# Nanobody edits against a Heyndrickxia DUF370 domain-containing protein

Target sequence: MYLHVGEDVMVRADEIIAIIDKGSVNQSVIMQEFFQSKKKGMINLSKGKFKSLVITDHQHYLSPLSSSTLLKRLN

Starting nanobody (each chain numbered sequentially): QLQLVESGGGLVQAGGSMRLSCAASGFNEDDIMGWHRQAPGKQRELVAKIWLKLTYYDDSVKGRFTISRDNTKNTVYLQMNSLKVEDTAVYYCAADVITIYGDTDYWGQGTQVTVSS

Every structure and binding outcome here is computed rather than measured.

## p.Leu52Tyr

Problem: Binder Leu52, in CDR2, rests against target Val25 and Phe50. How does tyrosine fare there?

Solution: The predicted loss is large, and the starting design remains the incumbent. The mutant cannot be placed reliably, perhaps because the ring is too bulky.

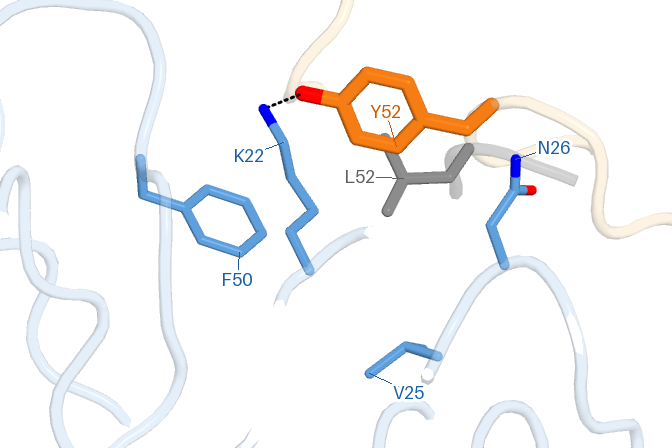
The p.Leu52Tyr edit, with the old side chain gray, the new one orange, and target Lys22, Val25, Asn26 and Phe50 blue. Dashes in these pictures mark polar contacts in a single prediction; only those that persist from model to model count as bonds in the text.

## p.Asp30Tyr + p.Lys53Phe

Problem: In CDR1, Asp30 forms a salt bridge with target Lys22 and touches Phe50. In CDR2, Lys53 touches target Asn26 and makes a backbone hydrogen bond to it. What if they become tyrosine and phenylalanine?

Solution: The modelled interaction gets weaker. Tyr30 hydrogen-bonds to target Lys22 and touches Lys49 and Phe50, while Phe53 meets Asn26 without the hydrogen bond. Losing either the salt bridge or that bond could be responsible.

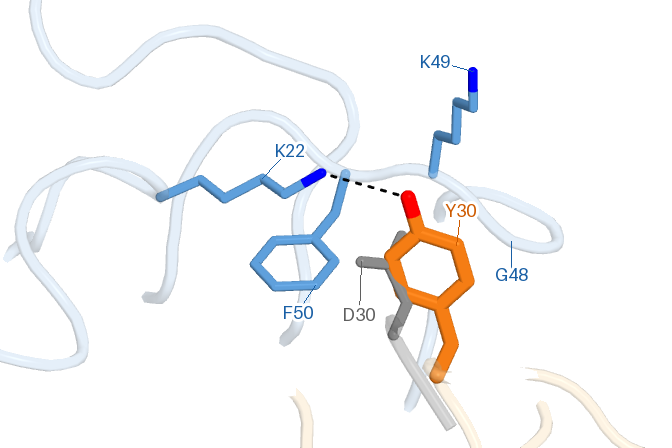
The p.Asp30Tyr edit beside target Lys22, Gly48, Lys49 and Phe50.

## p.Asp30Val

Problem: Can valine replace binder Asp30 against target Lys22 and Phe50?

Solution: This is computed to be strongly unfavorable, with no dependable binding geometry. Valine cannot pair with lysine, so the negative charge probably matters.

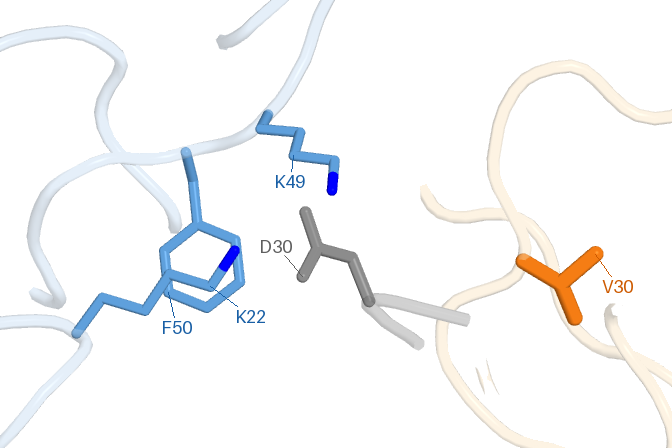
The p.Asp30Val mutant laid onto the earlier pose, near target Lys22, Lys49 and Phe50.

## p.Asp30Tyr + p.Leu54Met

Problem: Binder Asp30 pairs with target Lys22, while Leu54 in CDR2 nestles among the target's helical residues Val25, Asn26, Met31 and Phe35. What do tyrosine and methionine do here?

Solution: Together they are expected to hurt badly, and the complex becomes uncertain. Both charge pairing and hydrophobic fit may suffer.

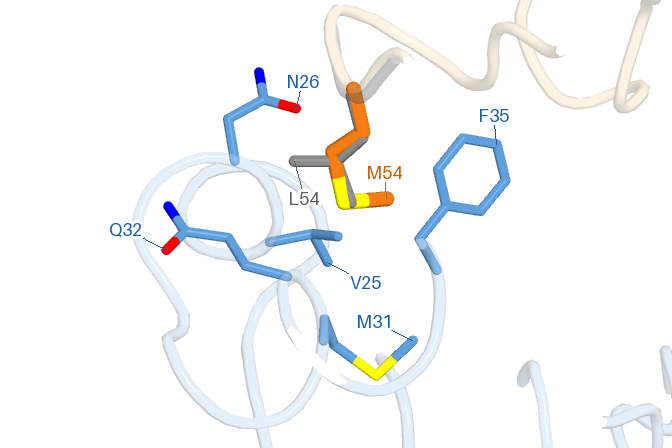
The p.Leu54Met edit overlaid on the earlier pose, among target Val25, Asn26, Met31, Gln32 and Phe35.

## p.Ile50Leu

Problem: Ile50, in CDR2, only grazes target Phe35. Does its isomer leucine make a difference?

Solution: The modelled interaction gets stronger, and this mutant becomes the incumbent. Leu50 also just brushes Phe35, so the contacts do not explain the gain.

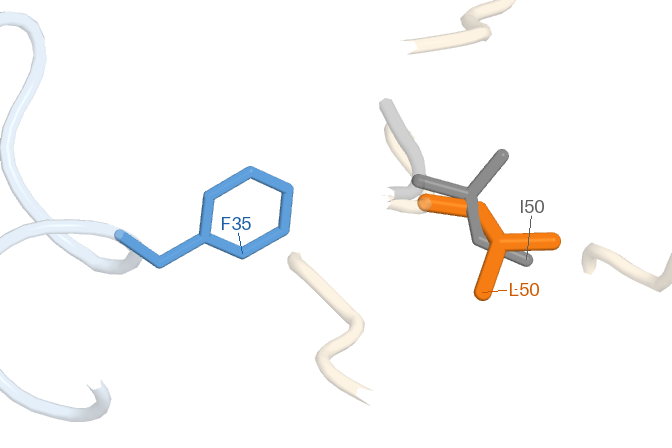
The p.Ile50Leu edit near target Phe35.

## p.Lys53Tyr

Problem: The incumbent's Lys53 lies against target Asn26. What follows from tyrosine there?

Solution: The result is a predicted loss. Tyr53 still touches Asn26, leaving the cause unclear, though an aromatic ring may suit this loop position poorly.

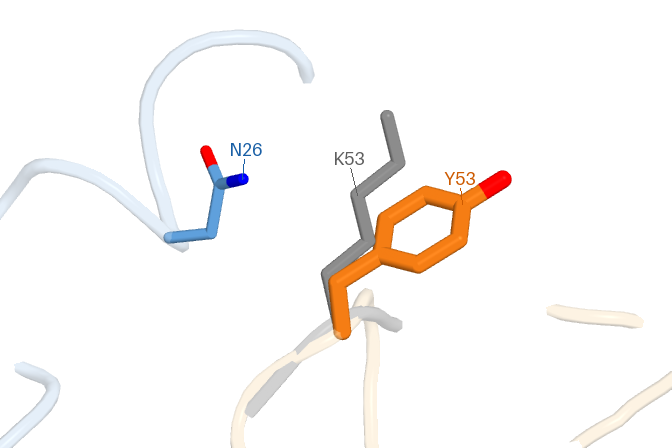
The p.Lys53Tyr edit beside target Asn26.

## p.Lys49Phe

Problem: Binder Lys49, in CDR2, touches target Phe35 and hydrogen-bonds to the backbone of Phe35 and Ser37. How does phenylalanine compare?

Solution: It is expected to hurt greatly, and no convincing complex emerges. Its ring cannot donate lysine's hydrogen bonds, a likely reason.

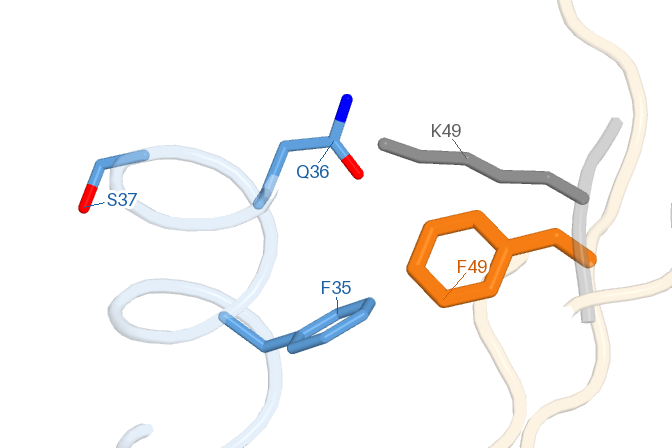
The p.Lys49Phe edit with target Phe35, Gln36 and Ser37.

## p.Leu54Val

Problem: The incumbent's Leu54 contacts target Val25, Asn26, Met31, Gln32 and Phe35. What happens with the smaller valine?

Solution: A large predicted loss follows, with the binder's placement unresolved. Valine is shorter and branches nearer the backbone, so it probably cannot fill this patch.

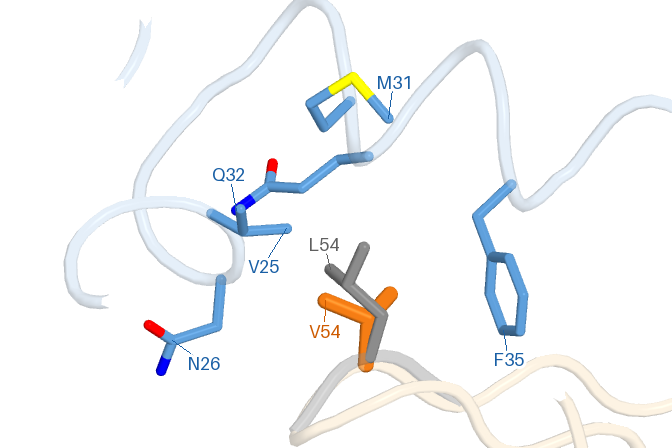
The p.Leu54Val mutant superposed on the earlier pose, with target Val25, Asn26, Met31, Gln32 and Phe35.

## p.Leu54Met

Problem: How does methionine alone fare in place of binder Leu54, on that same helical patch?

Solution: The edit is computed to be unfavorable, though less so than valine. Met54 reaches the same partners, and binder Asp103 gains a salt bridge to target Lys40. However, binder Ile32 leaves target Phe35, and binder Thr99 loses its backbone hydrogen bond with target Asn44. Leucine's shape may seat the whole binder better.

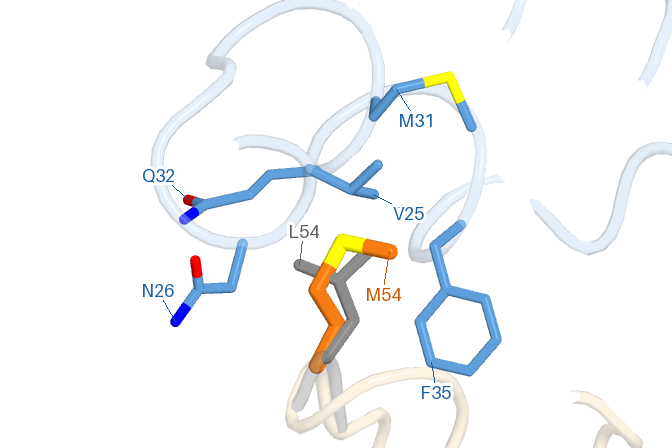
The p.Leu54Met edit among target Val25, Asn26, Met31, Gln32 and Phe35.

## p.Asp103Glu

Problem: Asp103, in CDR3, sits against target Lys40. What does lengthening it to glutamate do?

Solution: It brings a predicted gain and joins Leu50 in the incumbent. Glu103 still touches Lys40 and hydrogen-bonds to the backbone of target Gly41 and Met42, plausibly through its longer reach. Binder Leu46 and Tyr56 also pick up target Lys38.

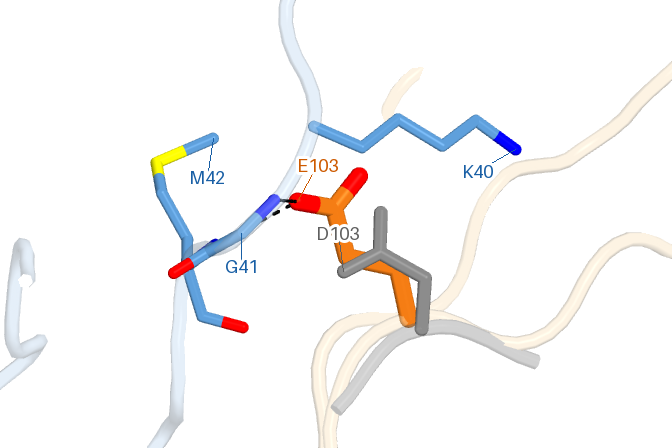
The p.Asp103Glu edit beside target Lys40, Gly41 and Met42.

## p.Leu54Val with Glu103 present

Problem: Binder Leu54 still contacts target Val25, Asn26, Met31, Gln32 and Phe35. Does valine behave differently in this incumbent?

Solution: Again the modelled interaction gets much weaker. Val54 retains only Gln32, and binder Leu46 and Tyr56 lose target Lys38. This supports the idea that valine is too short.

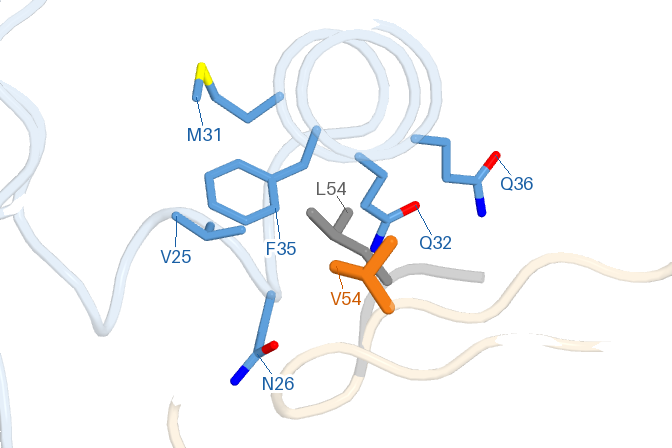
The p.Leu54Val edit with target Val25, Asn26, Met31, Gln32, Phe35 and Gln36.

## p.Tyr101Val

Problem: Tyr101, in CDR3, has no consistent target partner. What does valine change?

Solution: Predicted binding is essentially unchanged, and the incumbent stays. Val101 finds no lasting contact either, suggesting that this side chain contributes little.

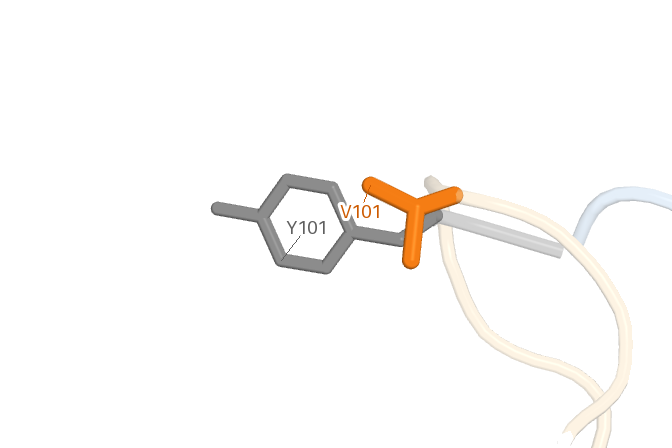
The p.Tyr101Val edit, with no target residue near enough to draw.

## p.Leu52Asp

Problem: The incumbent's Leu52 leans on target Val25. How is aspartate received?

Solution: It is expected to hurt. Asp52 trades Val25 for contact and a hydrogen bond with target Asn26, while binder Leu46 loses target Lys38. The polar bond apparently does not repay the lost hydrophobic packing.

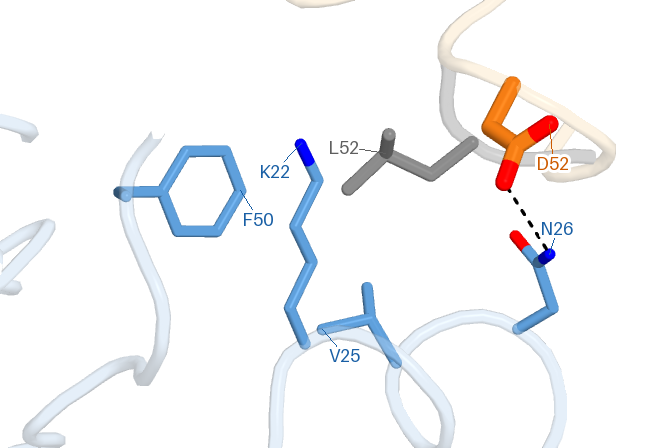
The p.Leu52Asp edit near target Lys22, Val25, Asn26 and Phe50.

## p.Tyr56Ser + p.Glu103Asp

Problem: Tyr56, in CDR2, touches target Phe35 and Gln36 and hydrogen-bonds to Lys38. Binder Glu103 bonds to the backbone of target Gly41 and Met42. What if they shorten to serine and aspartate?

Solution: The pair is computed to be very unfavorable, leaving no trustworthy pose. An earlier incumbent docked with Asp103, so removing the tyrosine ring probably adds to the cost of that reversal.

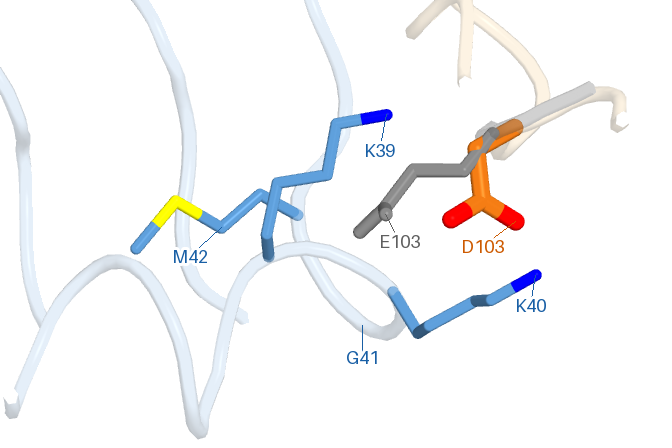
The p.Glu103Asp edit beside target Lys39, Lys40, Gly41 and Met42.

## p.Thr99Val

Problem: Thr99, in CDR3, shares a backbone-to-backbone hydrogen bond with target Asn44. Can the similarly shaped valine stand in?

Solution: The swap gives a large predicted loss. Val99 merely skims target Ile43 and Asn44, without that bond. Binder Tyr101 gains target Val9, but binder Glu29 loses its salt bridge with target Lys49. Threonine's hydroxyl may help hold the loop in shape for backbone pairing.

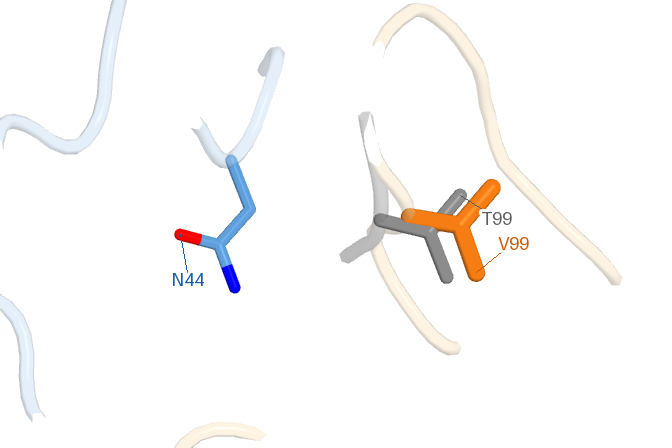
The p.Thr99Val edit next to target Asn44.

## p.Lys53Gly + p.Ile100Arg

Problem: Binder Lys53 touches target Asn26. Ile100, in CDR3, touches target Glu7 and pairs backbones with Asn44. What do glycine and arginine bring?

Solution: The combination is computed to be favorable and becomes the incumbent. Gly53 hardly meets Asn26. Arg100 keeps isoleucine's contacts, reaches target Leu45 and forms a salt bridge with Asp8. Charge pairing is a plausible reason, but neither edit is tested alone.

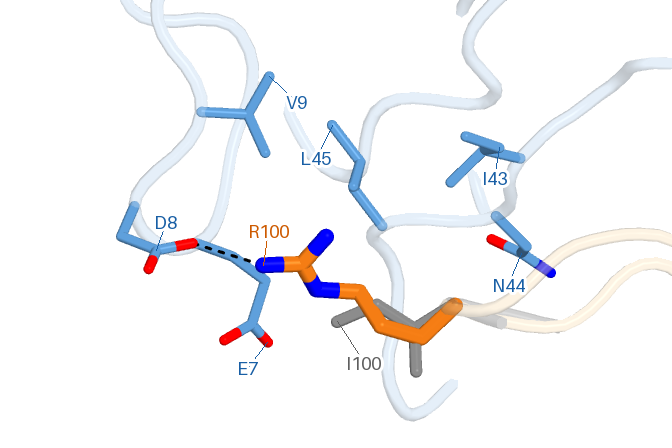
The p.Ile100Arg edit among target Glu7, Asp8, Val9, Ile43, Asn44 and Leu45.

## p.Ile50Leu + p.Lys53Gly + p.Ile100Arg + p.Asp103Glu

The best design overall carries these edits, with a large predicted gain over the start.

Final sequence: QLQLVESGGGLVQAGGSMRLSCAASGFNEDDIMGWHRQAPGKQRELVAKLWLGLTYYDDSVKGRFTISRDNTKNTVYLQMNSLKVEDTAVYYCAADVITRYGETDYWGQGTQVTVSS

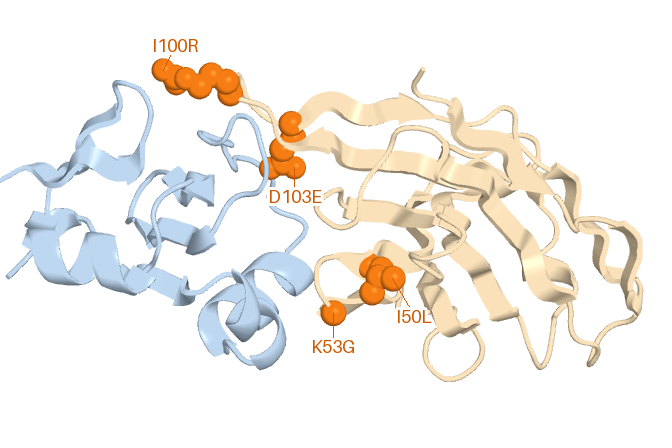
The final complex, with the target pale blue, the binder pale orange and side chains that differ from the start as orange spheres.

## What the predictions favor

On the target's helices, the predictions favor closely fitted hydrophobic side chains: binder Leu52 against Val25, and Leu54 against Met31 and Phe35. Binder Trp51, never edited, shares this surface, while binder Lys49 and Tyr56 offer both packing and hydrogen-bond donors.

Around that patch, they favor complementary charges and backbone hydrogen bonds. Binder Asp30 pairs with target Lys22, Glu103 reaches the target backbone at Gly41 and Met42, and Thr99 aligns with target Asn44. Arg100, facing target Asp8, is favored together with Gly53. Leu50 is preferred for reasons the contacts leave open.

The predictions argue against removing the charge at binder position 30, placing aromatic rings at 49, 52 or 53, or putting an acid at 52. Shrinking Tyr56 also looks risky. Even conservative swaps, such as valine or methionine for Leu54 and valine for Thr99, are expected to hurt.